The target is a glutaredoxin-family protein from Fusibacter, and the sequence used may represent just one domain of it. The binding site surrounds its CPHC motif and takes in neighboring loops and a methionine-rich stretch.

Target sequence: MKEIVMFTSNTCPHCRSAKAYLDEKGYKYIEKNVQLDQFARQEMMSRKMMGVPAFIIGNESVVGLDRFKLEALIDYTVEVCPHCNHRTRVPKGKGKVKVICKKCTNDFVVQTRNM

Starting nanobody sequence: QVQLVESGGGLVQAGGSLRLSCAVSGRTLSRYNMGWFRQAPGKEREFVAGISGSGRYTYVADSAKGRFTISRDNAKNSVYLQMDSLKPEDTALYYCAAVEKAPGATFILPEMYSYWGQGTQVTVSS

Here is the predicted structure of the unmutated complex.
């Protein structure tokens, strides 16, 4: 499953919204602050990402908080176990899958989202 | 072509105020996120304040927070920087800059901006 890298700055109102969105969905991400980290700034510029928040998901980039583009690039969903509420990442594009919860060991069926 | 012309710079005593103007021509102002940057001698150009194309979002660098206010007037195709409680460290060449607006994006680095004015000098005496 693809890693999410998010580029941010302290003066960015959309960056707070982006963090809230990713946290609400249960997506894990690596934050790189371009005001505090000169290597993050250089990485953004070398990739020609002109604005914050910006995202790298696999080999693709997104500039700005665009939920539609982000959901299209993220190759998993975060599903909640109906027995114990543990969050589990489930790959997209696998049809129906049986997921065994790592916390409570009960299973549940997920209709996986298309890619 | 988009052209940007700054005005309103000058000499002012510490604690004073100035209002900078940026006249935009060639294109409608509402298409652009606008920013103010400044550059002191021997320093890198730094972000001061920005305003979204819609005017809904403004953002100000920590060094100017509470003292500077950015605004826009679409009818006059102009952007303003109100600078209050000025300090000698605010002495710099102030630039207006523009970039095509993009949903959900904030533009805080000089490299992110496409169009630049020639600058207006602000000098704050102690």
């Amino acid at each position: 499953m693809k890693e999410i890298v998010m580029f941010t700055s302290n003066t960015c109102p959309h960056c707070r919204s982006a963090k809230a969105y990713l946290d609400e969905k249960g997506y894990k991400y690596i934050e790189k602050n371009v005001q505090l980290d000169q290597f993050a700034r250089q990485e953004m510029m070398s990739r020609k990402m002109m604005g914050v928040p910006a995202f790298i998901i696999g080999n693709e980039s997104v500039v700005g908080l665009d939920r539609f583009k982000l959901e299209a690039l993220i190759d998993y969903t975060v599903e909640v176990c109906p027995h114990c509420n543990h969050r589990t990442r489930v790959p997209k594009g696998k049809g129906k899958v049986k997921v065994i919860c790592k916390k409570c060991t009960n299973d549940f069926v997920v209709q996986t989202r298309n890619m | 072509q988009v052209q940007l012309v700054e005005s309103g710079g000058g000499l002012v005593q510490a604690g004073g105020s100035l209002r900078l103007s940026c006249a935009v021509s060639g294109r409608t102002l509402s298409r652009y996120n606008m920013g103010w940057f400044r550059q002191a001698p021997g320093k890198e150009r730094e972000f001061v304040a920005g305003i979204s194309g819609s005017g809904r979002y403004t953002y100000v660098a920590d060094s100017a927070k509470g003292r500077f206010t950015i605004s826009r007037d679409n009818a006059k195709n102009s952007v303003y920087l109100q600078m209050d409680s000025l300090k000698p460290e605010d002495t710099a060449l102030y630039y207006c800059a523009a970039v095509e607006k993009a949903p959900g994006a904030t533009f805080i680095l000089p490299e992110m901006y496409s169009y630049w004015g020639q600058g207006t000098q602000v000098t704050v005496s102690s």

Residues are numbered sequentially along each chain, without an antibody numbering scheme. Every structure and binding outcome described here is a computational prediction, not a measurement.

The nanobody engages mainly through CDR3, which includes positions 103 to 112 and forms backbone hydrogen bonds with target V52 and L65. From CDR2, Y57 and Y59 rest against target H14 and P13, respectively. Each variant changes the incumbent, the best nanobody so far, which at first is the starting design.

The first variant combines G104Y and F107V. G104 makes the backbone hydrogen bond to target L65, while F107 lies against target M50 and G51. Our calculations indicate that the pair disfavors complex formation. No reliable binding pose emerges, and the cost could come from replacing a flexible glycine, removing an aromatic ring, or both.

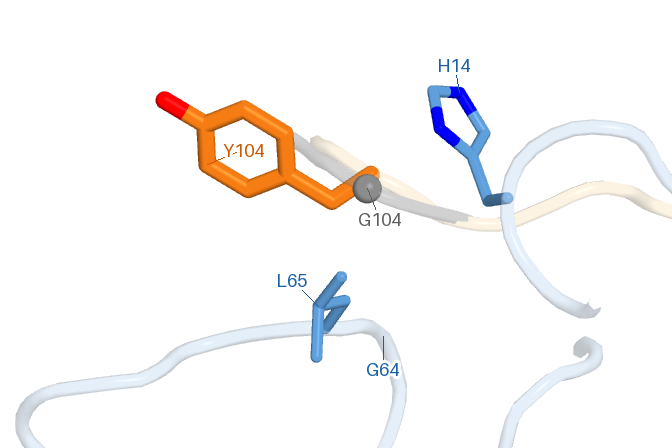
G104Y beside target H14, G64 and L65, with the old side chain in gray, the new one in orange and target residues in blue. Each close-up shows one of several predicted models, with close polar atoms joined by dashes; the text counts only contacts that most of the models share.

P103L replaces a proline that only grazes target G64 and L65. Predicted affinity following this change turns out much lower. The variant cannot be placed with confidence, and since proline makes so little contact, its value may lie in restraining the shape of CDR3.

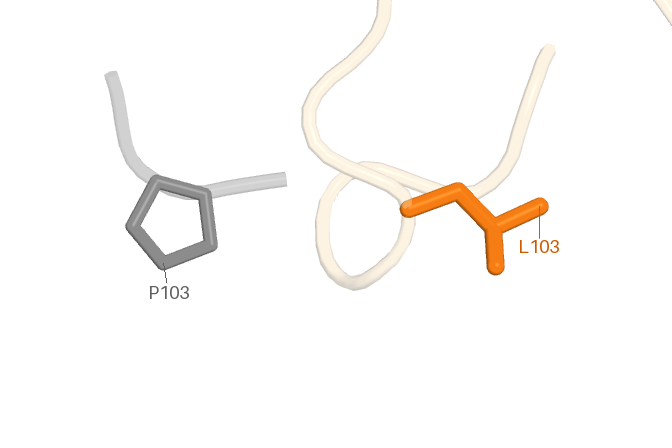
P103L laid onto the incumbent's pose, with no target residue close enough to draw.

A105S adds a hydroxyl to an alanine in light contact with target H14, V52, V63 and G64. The prediction for A105S: a far worse binder. Its pose is uncertain, but the site may leave little room for an extra atom or offer no partner for a buried polar group.

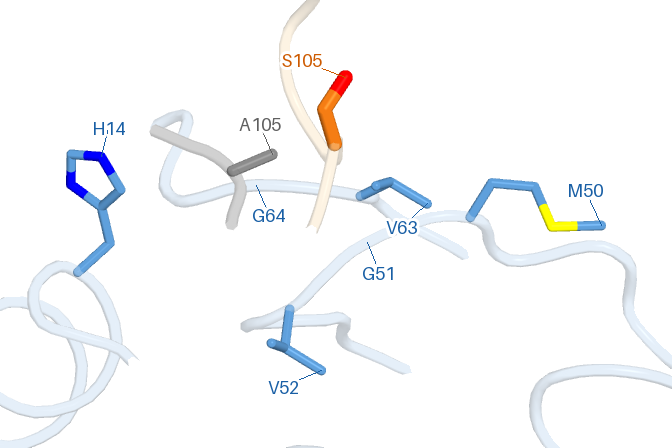
A105S overlaid on the incumbent's pose, near target H14, V52, V63 and G64.

A105H puts an imidazole ring at the same position, where alanine brushes target H14, V52, V63 and G64. What this variant does to modelled binding, relative to the incumbent, is reduce it sharply. Again there is no dependable pose. Both replacements are larger and more polar than alanine, which suggests that light contact need not mean spare room.

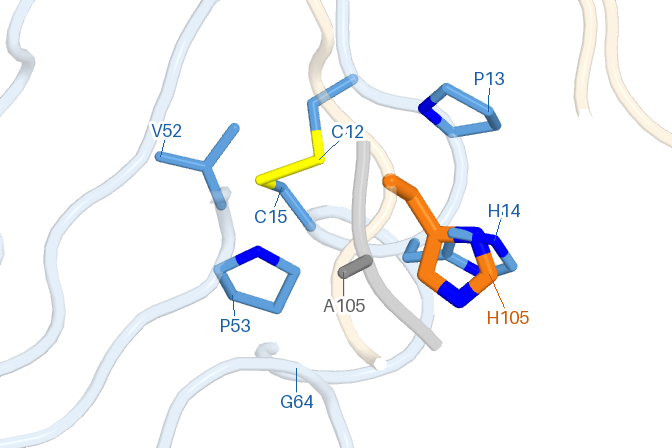
A105H laid onto the incumbent's pose, with target C12 to C15, V52, P53 and G64.

L109E introduces an acid where leucine packs against target V34 and R41. Our calculations indicate that it strongly disfavors complex formation. A salt bridge to R41 is conceivable, but no trustworthy pose supports one. The leucine probably serves as nonpolar cover for the valine and the arginine's hydrocarbon stem, a role that suits a carboxylate poorly.

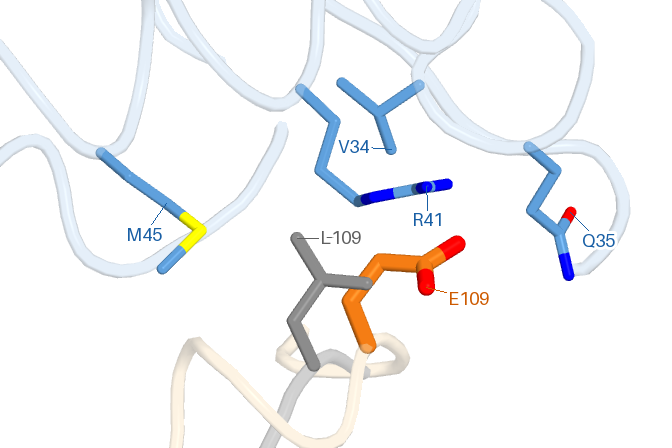
L109E with target V34, Q35, R41 and M45.

Y59F removes the hydroxyl from the CDR2 tyrosine that rests on target P13. Computed affinity following Y59F turns out lower. The ring survives, yet the pose becomes uncertain. The hydroxyl appears to matter, although the tyrosine's contacts do not explain why.

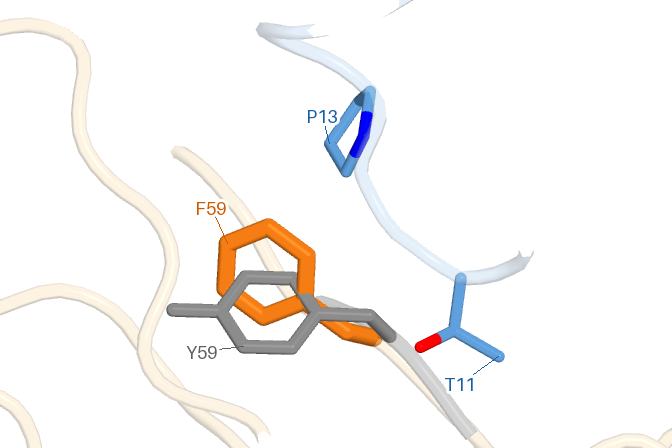
Y59F next to target T11 and P13.

T106S removes a methyl group from a threonine that touches target C12 and pairs its backbone with that of target V52. The prediction for T106S: a better binder, and the new incumbent. Serine keeps both interactions, so no new contact explains the gain. An unbranched side chain may simply sit more easily beside the cysteine motif.

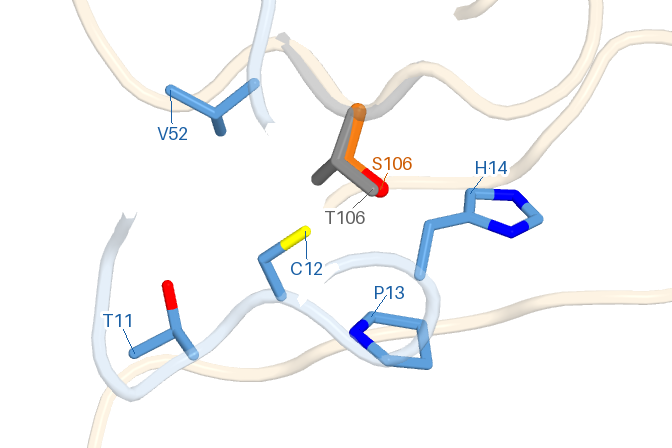
T106S among target T11, C12, P13, H14 and V52.

G104N and S106G together alter the residues whose backbones bond to target L65 and V52, the serine also touching C12. What this variant does to predicted binding is reduce it greatly, so the incumbent keeps G104 and S106. No convincing pose is found. Moving the glycine could disturb the backbone geometry behind both hydrogen bonds, but the effects of the two changes cannot be separated.

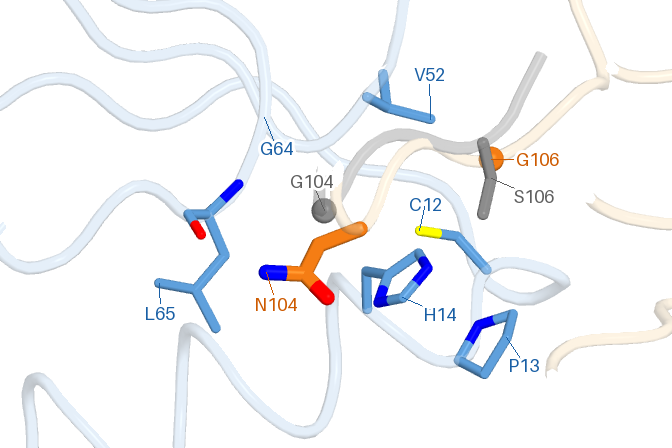
G104N and S106G overlaid on the incumbent's pose, near target C12, H14, V52 and L65.

L109F substitutes an aromatic ring for the leucine lying against target V34 and R41. Our calculations indicate that it is roughly neutral toward complex formation, and the incumbent stands. Phenylalanine keeps both contacts and reaches target M45, while binder I108 shifts from target S9 to V52. The position seems to accept a larger hydrophobic group without rewarding it.

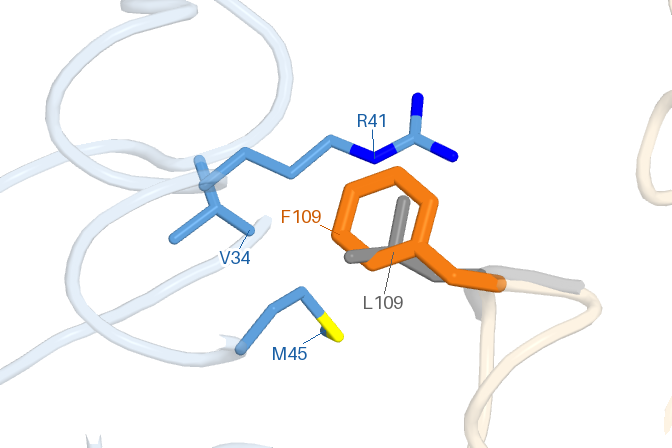
L109F with target V34, R41 and M45.

F107V, now on its own, shrinks the side chain that covers target M50 and G51. Expected affinity following this change turns out much lower. The complex has no well-defined pose. Glycine leaves the target's backbone exposed, and a flat ring probably covers that surface in a way that short, branched valine cannot.

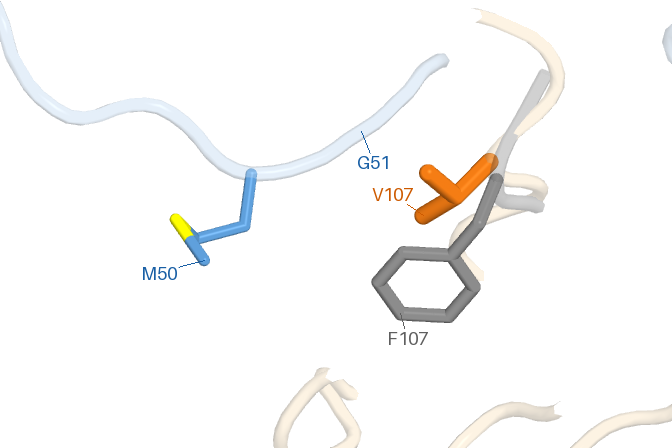
F107V beside target M50 and G51.

Y59L exchanges the tyrosine on target P13 for an aliphatic residue. The prediction for Y59L: a much worse binder. Its contacts cannot be assigned reliably. Aromatic rings stack well against proline, and together with Y59F this result suggests that both the ring and its hydroxyl contribute.

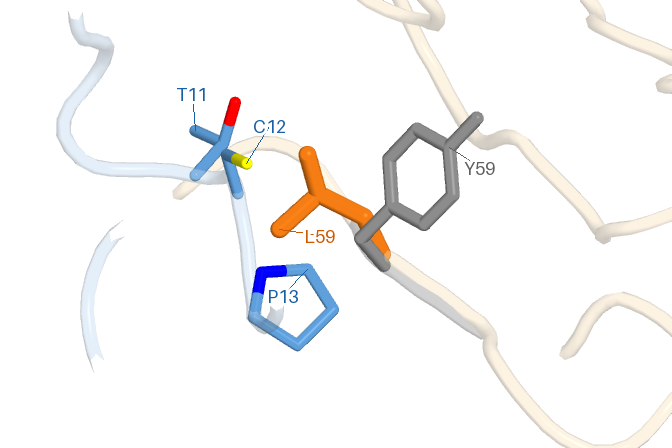
Y59L laid onto the incumbent's pose, with target T11, C12 and P13.

The next variant pairs A105F with E111D. A105 sits lightly against target H14, V52, V63 and G64, while E111 forms a salt bridge with target R41 and touches M45. What the pair does to computed binding is weaken it severely. With no reliable pose, crowding at 105 is a plausible cause, in line with the earlier changes there. Aspartate may also fall short of R41, but its effect is not isolated.

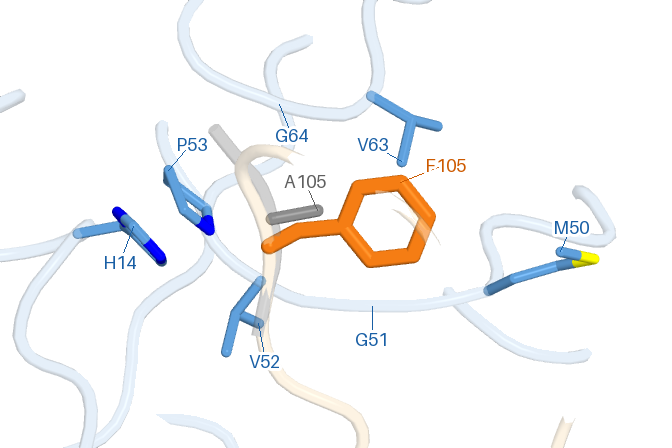
A105F surrounded by target H14, V52, P53, V63 and G64.

L109R places a positive charge where leucine meets target V34 and R41. Our calculations indicate that it strongly disfavors complex formation. The pose is unresolved. Repulsion from R41 may contribute, but since glutamate also fares badly and phenylalanine is tolerated, the simpler inference is that this position needs a nonpolar side chain.

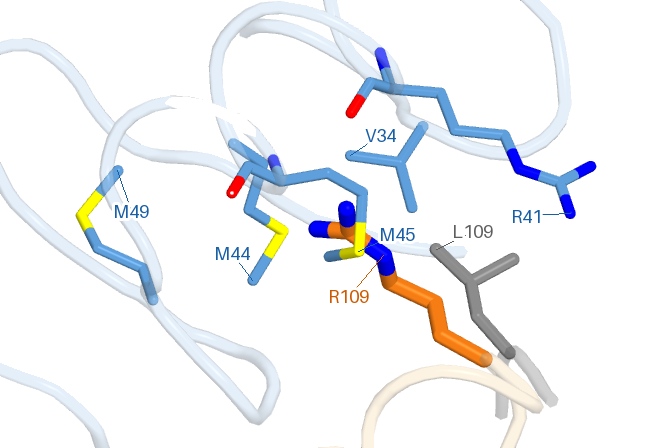
L109R overlaid on the incumbent's pose, with target V34, R41, M44, M45 and M49.

L109F returns alongside M112W. L109 contacts target V34 and R41, and M112 lies against target M44, M45, M50 and G51. Predicted affinity following the pair turns out higher, and both changes enter the incumbent. F109 retains the leucine's partners, while W112 keeps M44, M50 and G51 and trades M45 for V52. Binder I108 loses its contact with target S9. Because L109F alone is neutral, the gain probably comes from the broad indole filling this methionine-rich patch, though it may depend on having F109 nearby.

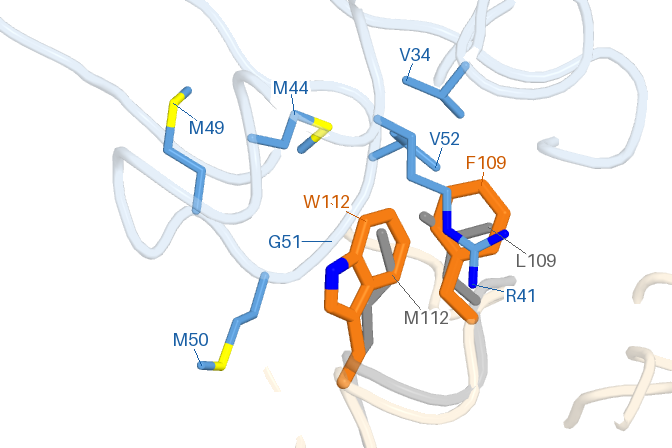
M112W and L109F with target V34, R41, M44 and M49 to V52.

S106E lengthens and charges the side chain that touches target C12, at the position whose backbone bonds to target V52. The prediction for S106E: a better binder, which becomes the incumbent. Glutamate preserves those interactions, adds packing against target P13 and H14, and hydrogen bonds to both the backbone and the side chain of H14. These target residues begin a helix, where free backbone NH groups commonly welcome a carboxylate. That likely explains the gain, and like serine, glutamate lacks threonine's branch near the backbone.

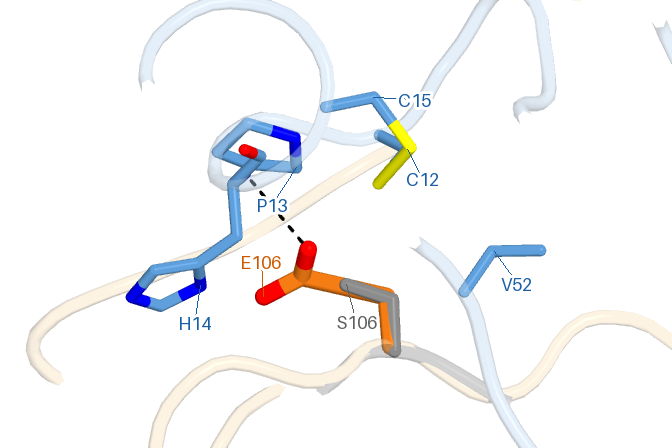
S106E beside target C12, P13, H14, C15 and V52.

E106K with F107E reverses the charge next to target C12, P13 and H14 and replaces the ring on target M50 and G51 with an acid. What this variant does to modelled binding, relative to the incumbent, is reduce it drastically. No credible pose remains. Lysine cannot accept the hydrogen bonds that a carboxylate can, and glutamate is a poor substitute for a nonpolar ring, so either change could be responsible.

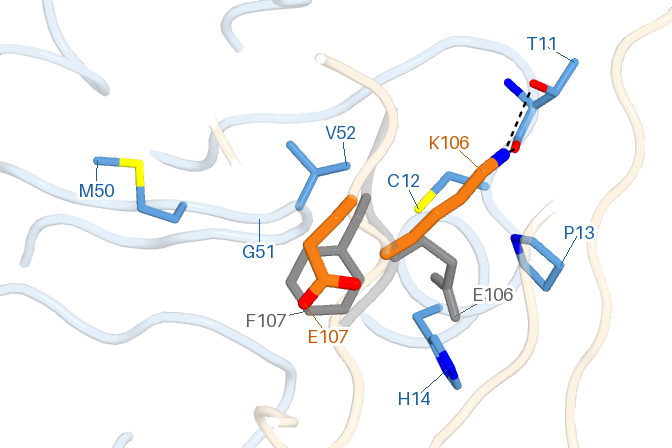
E106K and F107E with target T11 to H14 and M50 to V52.

F107S puts a small polar residue in place of the phenylalanine over target M50 and G51. Our calculations indicate that it strongly disfavors complex formation. Serine hydrogen bonds to the backbone of M50, while binder A105 gains contact with target G51 and binder E111 with target M45. These additions apparently fail to make up for the ring, in agreement with F107V.

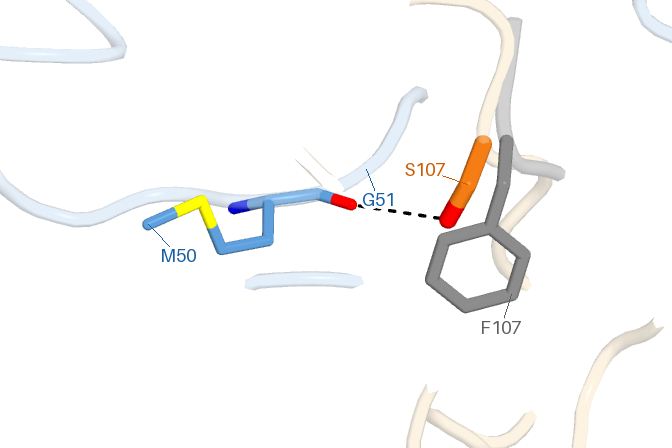
F107S next to target M50 and G51.

The best design overall carries T106E, reached by way of serine, together with L109F and M112W. It is predicted to bind far better than the starting nanobody, and its interface is modelled with confidence.

Final sequence: QVQLVESGGGLVQAGGSLRLSCAVSGRTLSRYNMGWFRQAPGKEREFVAGISGSGRYTYVADSAKGRFTISRDNAKNSVYLQMDSLKPEDTALYYCAAVEKAPGAEFIFPEWYSYWGQGTQVTVSS

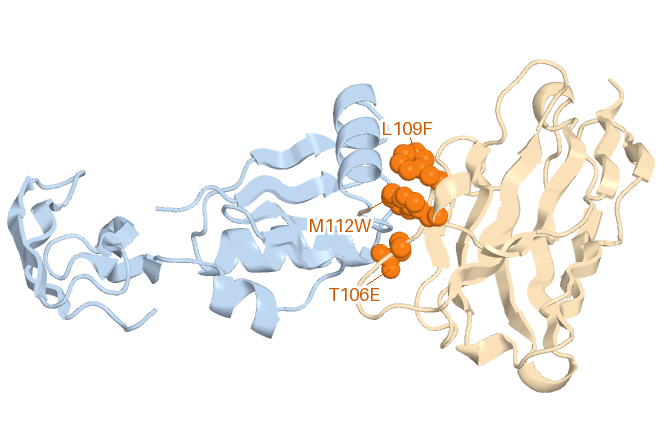
The whole final complex, with the target in pale blue, the binder in pale orange and the side chains that differ from the start as orange spheres.

The predictions favor a binder whose CDR3 backbone bonds to target L65 and V52 from positions 104 and 106, with a glutamate at 106 reaching the start of the helix at target H14. Beside that polar anchor they favor broad hydrophobic side chains: phenylalanine at 107 over target M50 and G51, leucine or phenylalanine at 109 against target V34 and R41, and tryptophan at 112, tested only with F109, on the patch formed by target M44 and M50 to V52. Tyrosine is the preferred residue of those tried at 59, against target P13.

The final interface also has Y57 on target H14, I108 on target Q35 and a salt bridge from E111 to target R41. None of these binder residues is changed on its own, so their preferences remain open.

The predictions argue for keeping the compact P103, G104 and A105 segment, although the evidence for the glycine comes only from paired changes. They disfavor enlarging 105, placing either charge at 109, trimming the tyrosine at 59, and giving up the ring at 107, even in exchange for a new hydrogen bond.